User: What surface of enoyl-CoA hydratase does this nanobody cover?

Target: MYGALADALSAAERDSTVRVVLLRAEGDMFSAGNDIGEFASIAMAGGKGNGERNVIRFLHALARATRPLVAAVQGRAVGIGTTMLLHCDFVLLADNAQLSTPFVNLALVPEAASSLLMPARLGHVRAFEMFALGDAVRAESALAWGLANRVVPLYQLGAEAQAIAARLARQPLGALTETKRLMRDAELLKQQMDAESACFARRLQSPEAHEAFRAFVDRRPPNFNAVAH

Starting nanobody: QVQLVESGGGMVQPGGSLRLSCAASGFTSDIDWMSWVRRAPGKGPEWVSTIIVYNGLASYADSVKGRFTISRDNAKNTLYLQMNSLKPEDTALYYCATGEPTADSPEGHWGQGTQVTVSS

Structure prediction before any mutation:
């Protein structure tokens, strides 16, 4: 899945006839990057392999993307499904969309350079709330906080996303890609992703992460006060 | 509908090995993490191991670290547990579970289990 998404983004970057990339999900839930974009649907069906290498390739492809990325999100977006939106240039949410980043709830840490991008986009206190508490942010709050450009009724999401993509596709591509390149420091984002990944790997081995998994299994609230950090 | 089906259990002598499988189907979104859980006779569930699906990193309970290896084949959507150096204390019903929150199962999804018996 992520390997196929990385390949599709990289191919679009090399294809001078691609003016805009539309990322969208099908069905009633948007999560963890599943069903993103029509060309990504083919890649997901044929995906092989897994693990850290394919995810890293996908995240680096997002950081390097110079074409406008338009995202259309419906239902729940959790973890990477939310943090990947920070790499999209125009974000539309259906009115049923809910965004969450519950990394700390599992004693883990953010990903996708969201530890850099989320505070930059929302300010420190809103970003801290999303990471530290992991609660879902409803579509109207996401709009108000700057995570999205539009909130539309679910049945209008596809048409509104196509309309925005069409408007962007009529703009001068050279100026758009240079403008996006000036707005983003791809190397800084990749460095942050690498730092997050190293921290994530350490946190996964921690007594706190073990307690989170034990508590899930026991169907009880975790007791992080009773374990070492 | 969402299904998790375990297989590969059986009887084995102490020191032996078994490989468990868990086939996952019916999911409409990515699974965030998958775990092996065991329930020994007369005891509650015990966390064994977890794999983070998108990056493949794994963590283990102290009681199995170094003896058990969790892995996943994303193309087949199948979770594995390689169990080596088995002890009588490893005798249990082994389940796989997911951390995918859905409206239908906010606590995650659980399989029905496969029995592992380690005895002389």
């Amino acid at each position: 899945m992520y390997g196929a998404l990385a390949d599709a983004l990289s191919a679009a970057e090399r294809d001078s006839t691609v003016r805009v990339v539309l990322l969208r999900a099908e069905g009633d839930m948007f999560s963890a990057g599943n069903d993103i974009g029509e060309f990504a649907s083919i890649a997901m069906a044929g995906g092989k392999g897994n693990g850290e290498r394919n995810v890293i390739r996908f995240l680096h492809a997002l950081a390097r993307a110079t074409r406008p990325l338009v995202a259309a999100v419906q239902g729940r977006a959790v973890g990477i499904g939310t943090t990947m939106l920070l790499h999209c240039d125009f974000v539309l949410l259906a009115d049923n969309a809910q965004l969450s980043t519950p990394f700390v709830n599992l004693a883990l840490v953010p990903e996708a350079a969201s530890s850099l991008l989320m505070p930059a986009r929302l300010g420190h206190v809103r970003a801290f709330e999303m990471f530290a508490l992991g609660d879902a942010v409803r579509a109207e709050s996401a709009l108000a906080w700057g995570l999205a450009n539009r909130v539309v009724p679910l049945y209008q999401l596809g048409a509104e996303a196509q309309a925005i993509a069409a408007r962007l596709a009529r703009q001068p591509l050279g100026a758009l890609t240079e403008t996006k390149r000036l707005m983003r420091d791809a190397e800084l984002l990749k460095q942050q992703m690498d730092a997050e990944s190293a921290c994530f790997a350490r946190r996964l081995q921690s007594p706190e992460a073990h307690e989170a998994f034990r508590a899930f299994v026991d169907r009880r609230p975790p007791n992080f006060n009773a374990v070492a950090h | 509908q969402v299904q998790l089906v375990e297989s590969g259990g059986g009887m084995v002598q102490p020191g032996g090995s078994l490989r468990l499988s868990c086939a996952a189907s019916g999911f409409t979104s990515d699974i965030d993490w998958m775990s092996w859980v065991r329930r020994a006779p007369g005891k509650g569930p015990e966390w064994v191991s977890t794999i983070i699906v998108y990056n493949g990193l794994a963590s283990y309970a102290d009681s199995v670290k170094g003896r058990f290896t969790i892995s996943r084949d994303n193309a087949k959507n199948t979770l594995y547990l390689q169990m080596n150096s088995l002890k009588p204390e490893d005798t249990a019903l082994y389940y796989c579970a997911t951390g995918e929150p859905t409206a239908d199962s906010p606590e995650g999804h659980w399989g029905q289990g496969t029995q592992v018996t380690v005895s002389s």

Model: It covers a largely hydrophobic, helical surface that includes the target's Leu106, Phe200, Leu204, Phe213, Phe216 and Val217. All structures and outcomes here are computed predictions, so real binding may differ. Residues are numbered sequentially along each chain, not by an antibody scheme.

User: What happens on changing the binder's leucine 57 to phenylalanine?

Model: Leu57, in CDR2, rests against the target's Ala201. Computed binding stays about level, so the start remains the current lead. The ring also reaches the target's Glu52 and Phe200, to no evident benefit.

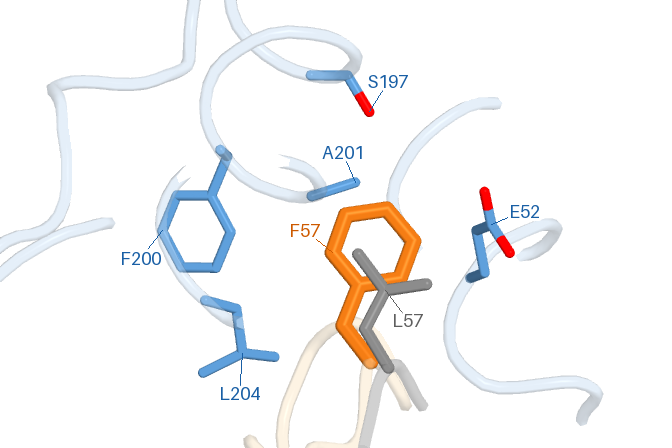
Leucine 57 to phenylalanine, with the old side chain gray, the new one orange, and target residues including Glu52, Phe200 and Ala201 blue. Throughout, dashed lines are the polar contacts of just the one model drawn; the text counts only contacts that most of the models share.

User: How about aspartate 30 to glutamate, serine 59 to tyrosine and alanine 97 to serine together?

Model: Asp30, in CDR1, touches the target's Met1 and hydrogen-bonds to Tyr2. Ser59, in CDR2, hydrogen-bonds to the target's His210 and Leu204 backbone, while Ala97, in CDR3, grazes its Phe216. This design ranks far worse and is dropped. It has no reliable pose. Tyrosine may crowd the space serine fits, but no change is tested alone.

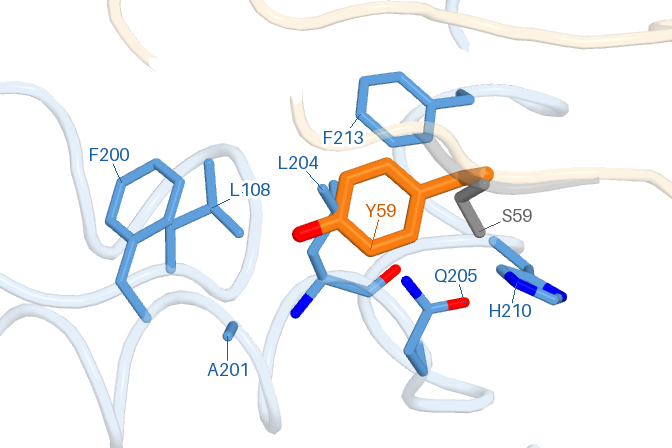
Serine 59 to tyrosine, overlaid on the earlier pose near target Leu204, Gln205 and His210.

User: And glycine 56 to glutamine?

Model: Gly56, in CDR2, only brushes the target's Glu52. The ranking hardly moves, and glycine stays. Glutamine meets the target's Gly51 and the pose shifts, bringing binder Leu57 against target Phe200, apparently an equivalent arrangement.

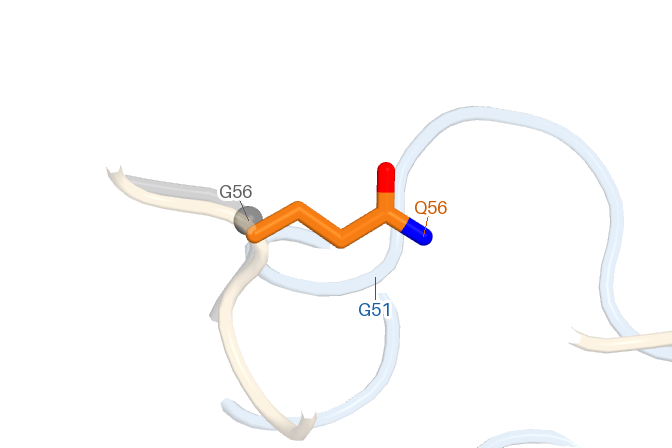
Glycine 56 to glutamine beside target Gly51.

User: What about aspartate 30 to methionine, threonine 50 to tyrosine and glycine 56 to lysine?

Model: Thr50, in CDR2, lies against the target's Phe213; Asp30 contacts its Met1 and Tyr2, and Gly56 skims its Glu52. Predicted affinity is far lower, so the current lead stands. The binder cannot be placed with confidence. Crowding by Tyr50 is one possible cause among the three changes.

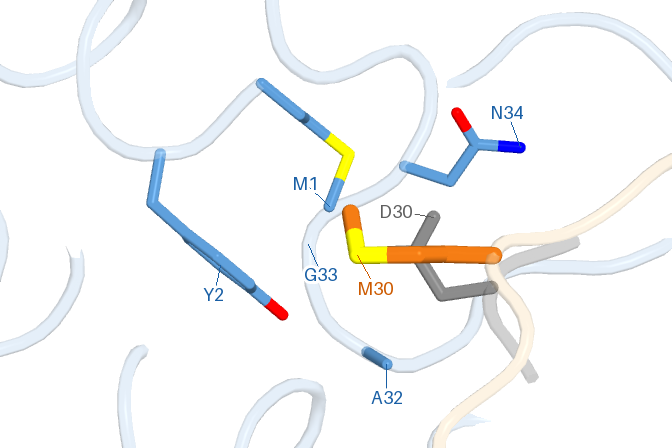
Aspartate 30 to methionine, overlaid on the earlier pose near target Met1 and Tyr2.

User: What does proline 101 to methionine do?

Model: Pro101, in CDR3, has no consistent contact with the target. Computed binding goes up, and this design becomes the current lead. Methionine settles against the target's Pro102, Phe103 and Leu106, and binder Leu57 gains contact with target Phe200. The long, flexible side chain probably covers a nonpolar patch that proline cannot reach.

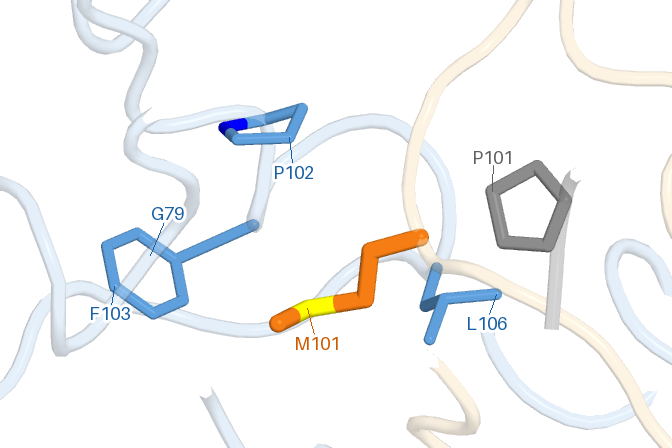
Proline 101 to methionine near target Pro102, Phe103 and Leu106, with the old binder overlaid on the new pose.

User: And glutamate 100 to tryptophan?

Model: Glu100, in CDR3, forms a salt bridge with the target's Arg76. The design scores level with the current lead and is not kept. Tryptophan finds no steady partner, suggesting that the lost bridge contributes little.

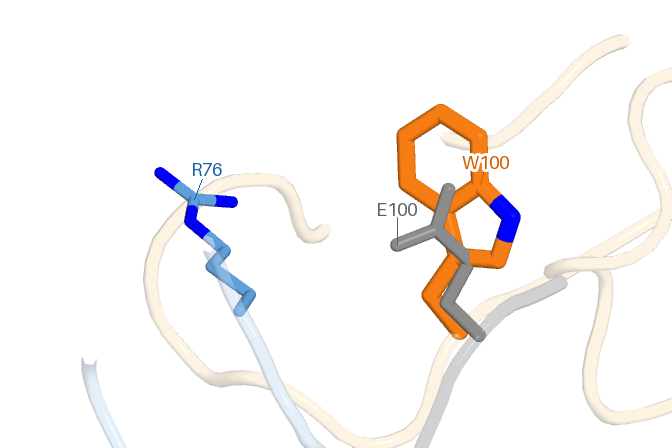
Glutamate 100 to tryptophan near target Arg76.

User: How does tyrosine 54 to tryptophan fare?

Model: Tyr54, in CDR2, touches the target's Val55, Ile80 and Phe200 and hydrogen-bonds to its Glu111. Predicted affinity is much the same, so tyrosine stays. Tryptophan loses Ile80 but keeps Val55, Phe200 and the hydrogen bond, probably because it too is an aromatic donor.

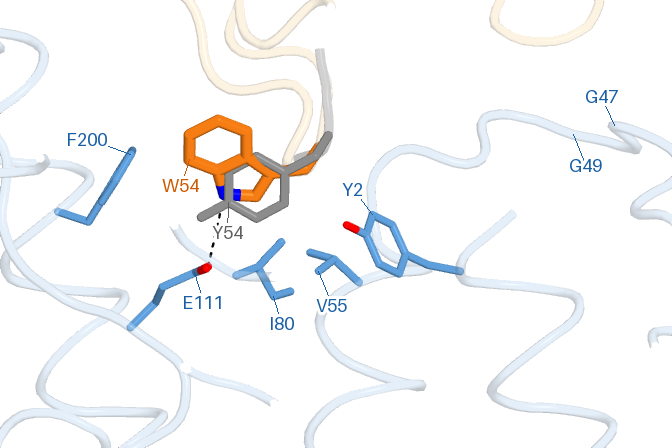
Tyrosine 54 to tryptophan among target Val55, Ile80, Glu111 and Phe200.

User: What about asparagine 55 to aspartate?

Model: Asn55, in CDR2, shares a backbone-to-backbone hydrogen bond with the target's Glu52. The modelled interaction gets far weaker, and the change is discarded. Aspartate touches the target's Val55 instead. Its negative charge may be repelled by Glu52, breaking the backbone pairing.

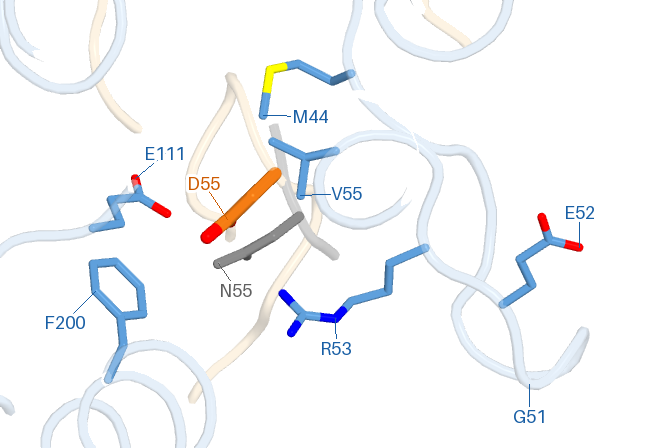
Asparagine 55 to aspartate near target Glu52, Val55 and Glu111.

User: And aspartate 30 to histidine, aspartate 32 to phenylalanine and alanine 58 to threonine together?

Model: In CDR1, Asp30 now just grazes the target's Arg76, and Asp32 has no stable contact. Ala58, in CDR2, hydrogen-bonds through its backbone to the target's Gln205. This design ranks better, and all three changes enter the current lead.

Phe32 lies against the target's Leu106 and Leu108, His30 brushes its Asp28, and Thr58 keeps the backbone bond. Binder Met101 also reaches target Val78. Covering the leucines with a ring is a plausible explanation, though no design isolates it.

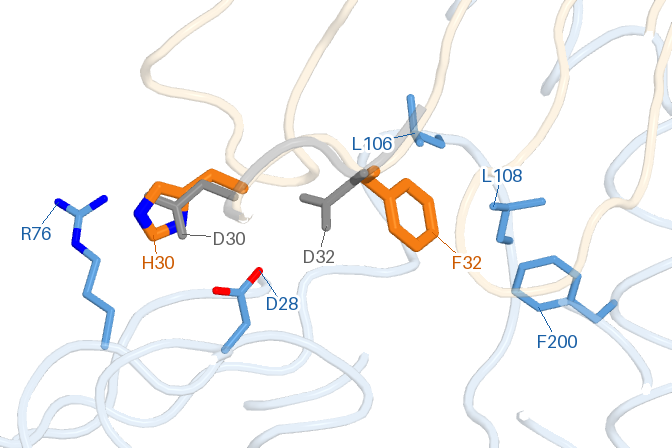
Aspartate 32 to phenylalanine and aspartate 30 to histidine, with target Asp28, Arg76, Leu106 and Leu108.

User: What does glutamate 107 to glycine do?

Model: Glu107, in CDR3, makes glancing contact with the target's Phe216. Computed binding holds steady, and glutamate is retained. Glycine makes the same faint contact, so the side chain seems to matter little.

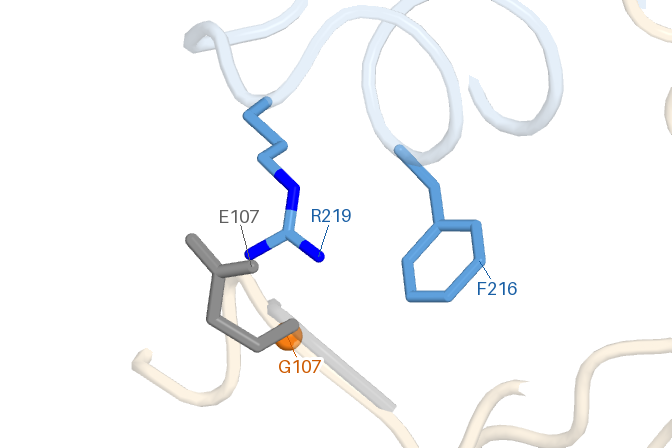
Glutamate 107 to glycine near target Phe216 and Arg219.

User: What about tyrosine 54 to tryptophan in this newer lead?

Model: Here Tyr54 contacts the target's Tyr2, Val55, Ile80 and Glu111. The design again ranks about equally, leaving tyrosine in place. Tryptophan preserves those contacts and the Glu111 hydrogen bond, so either ring appears to suit the site.

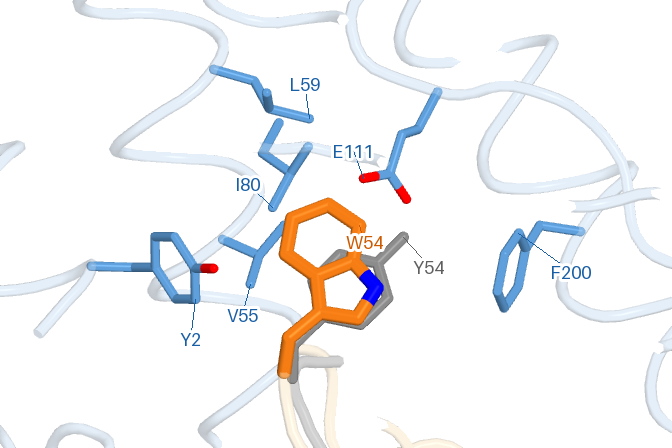
Tyrosine 54 to tryptophan among target Tyr2, Val55, Ile80 and Glu111.

User: And tryptophan 33 to phenylalanine?

Model: Trp33, in CDR1, sits against the target's Leu106, Phe213 and Phe216. The modelled interaction gets stronger, making this the current lead. Phenylalanine touches the same residues. Elsewhere, binder framework residue Asn74 gains packing and a hydrogen bond with the target's Gly47 backbone, while binder Ser59 loses a hydrogen bond to target Gln205. The smaller ring may fit more comfortably, but the contacts do not settle why.

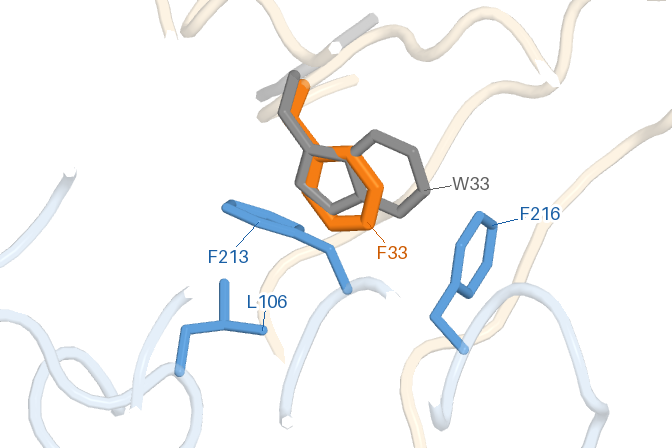
Tryptophan 33 to phenylalanine among target Leu106, Phe213 and Phe216.

User: How about histidine 30 to aspartate?

Model: His30 now rests on the target's Asp28 and Arg76. Predicted affinity is essentially unchanged, and histidine stays. Aspartate forms a salt bridge with Arg76, binder Asn74 loses target Gly47, and a backbone bond to target Asn105 passes from binder Ala103 to Met101. The tie suggests that histidine does not drive the earlier combined gain.

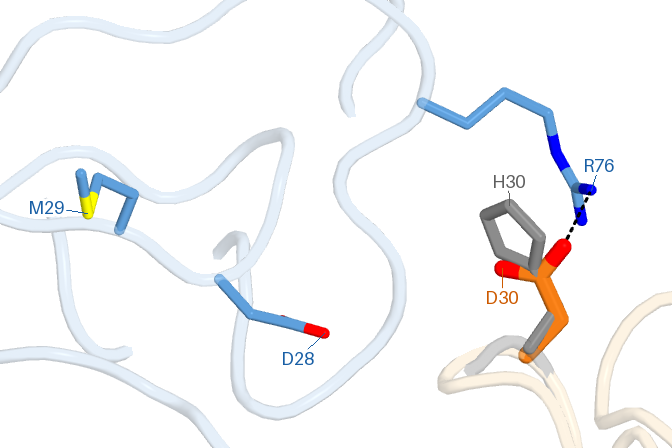
Histidine 30 to aspartate near target Asp28, Met29 and Arg76.

User: What does isoleucine 52 to valine do?

Model: Ile52, in CDR2, touches the target's Phe200 and Leu204. The design scores alongside the current lead without replacing it. The shorter valine keeps only Leu204, and binder Asn74 loses target Gly47, so those lost contacts appear dispensable.

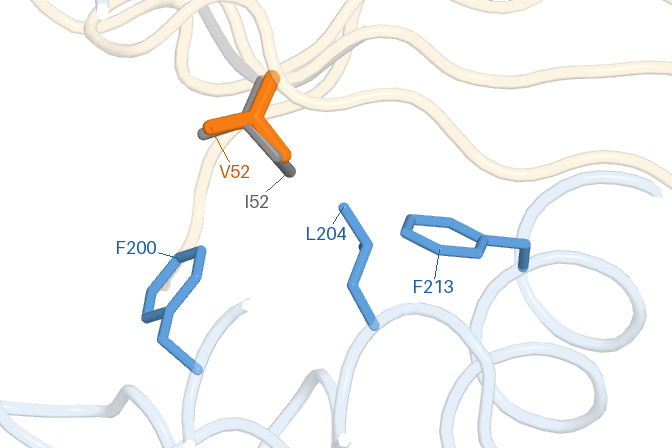
Isoleucine 52 to valine near target Phe200, Leu204 and Phe213.

User: And phenylalanine 32 to tryptophan, phenylalanine 33 to proline and asparagine 55 to tyrosine?

Model: Phe32 covers the target's Leu106 and Leu108, Phe33 meets its Leu106, Phe213 and Phe216, and Asn55 pairs with its Glu52 backbone. Computed binding goes down sharply, and none of the changes is kept. No trustworthy pose emerges. Proline removes a central ring and may distort CDR1, though either bulkier replacement could also contribute.

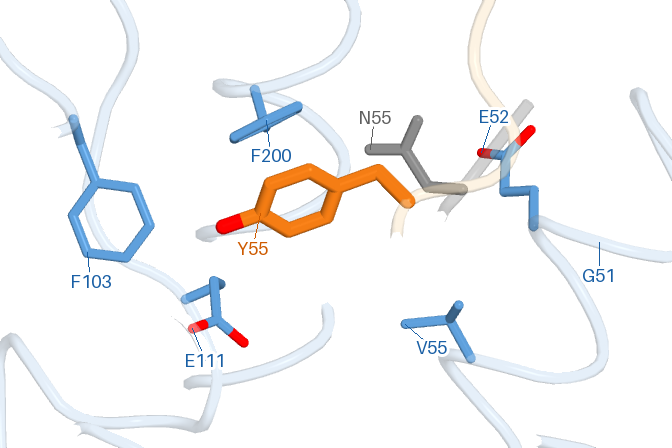
Asparagine 55 to tyrosine near target Glu52, Val55 and Glu111.

User: Which design is best overall, and what does this target want?

Model: The best carries aspartate 30 to histidine, aspartate 32 to phenylalanine, tryptophan 33 to phenylalanine, alanine 58 to threonine and proline 101 to methionine. It ranks far better than the start, with a confidently predicted interface.

Its sequence: QVQLVESGGGMVQPGGSLRLSCAASGFTSHIFFMSWVRRAPGKGPEWVSTIIVYNGLTSYADSVKGRFTISRDNAKNTLYLQMNSLKPEDTALYYCATGEMTADSPEGHWGQGTQVTVSS

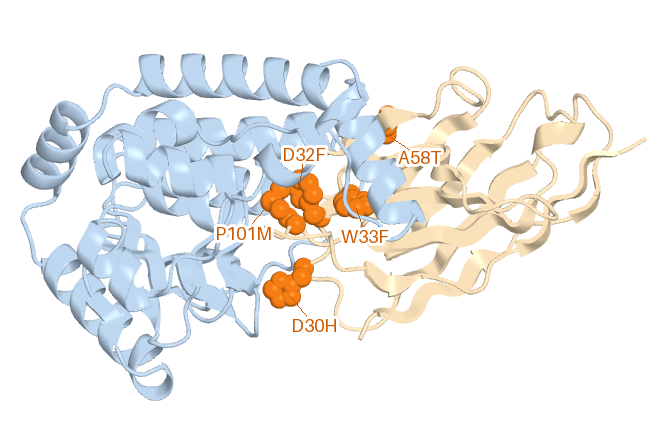
The whole complex, with the target pale blue, the binder pale orange and side chains that differ from the start as orange spheres.

The predictions favor hydrophobic coverage: binder Met101 on target Val78, Pro102 and Phe103, binder Phe33 on target Leu106, Phe213 and Phe216, and probably binder Phe32 on target Leu106 and Leu108. The framework's Val37, Pro45, Trp47 and Trp110, never varied here, surround the target's Val217.

On the binder, the predictions also favor keeping asparagine at 55, accept tyrosine or tryptophan at 54, and tolerate the single changes tried at 30, 52, 56, 57, 100 and 107. They argue against aspartate at 55 and, less certainly because the evidence comes from combined changes, against proline at 33 or bulky rings at 50, 55 and 59.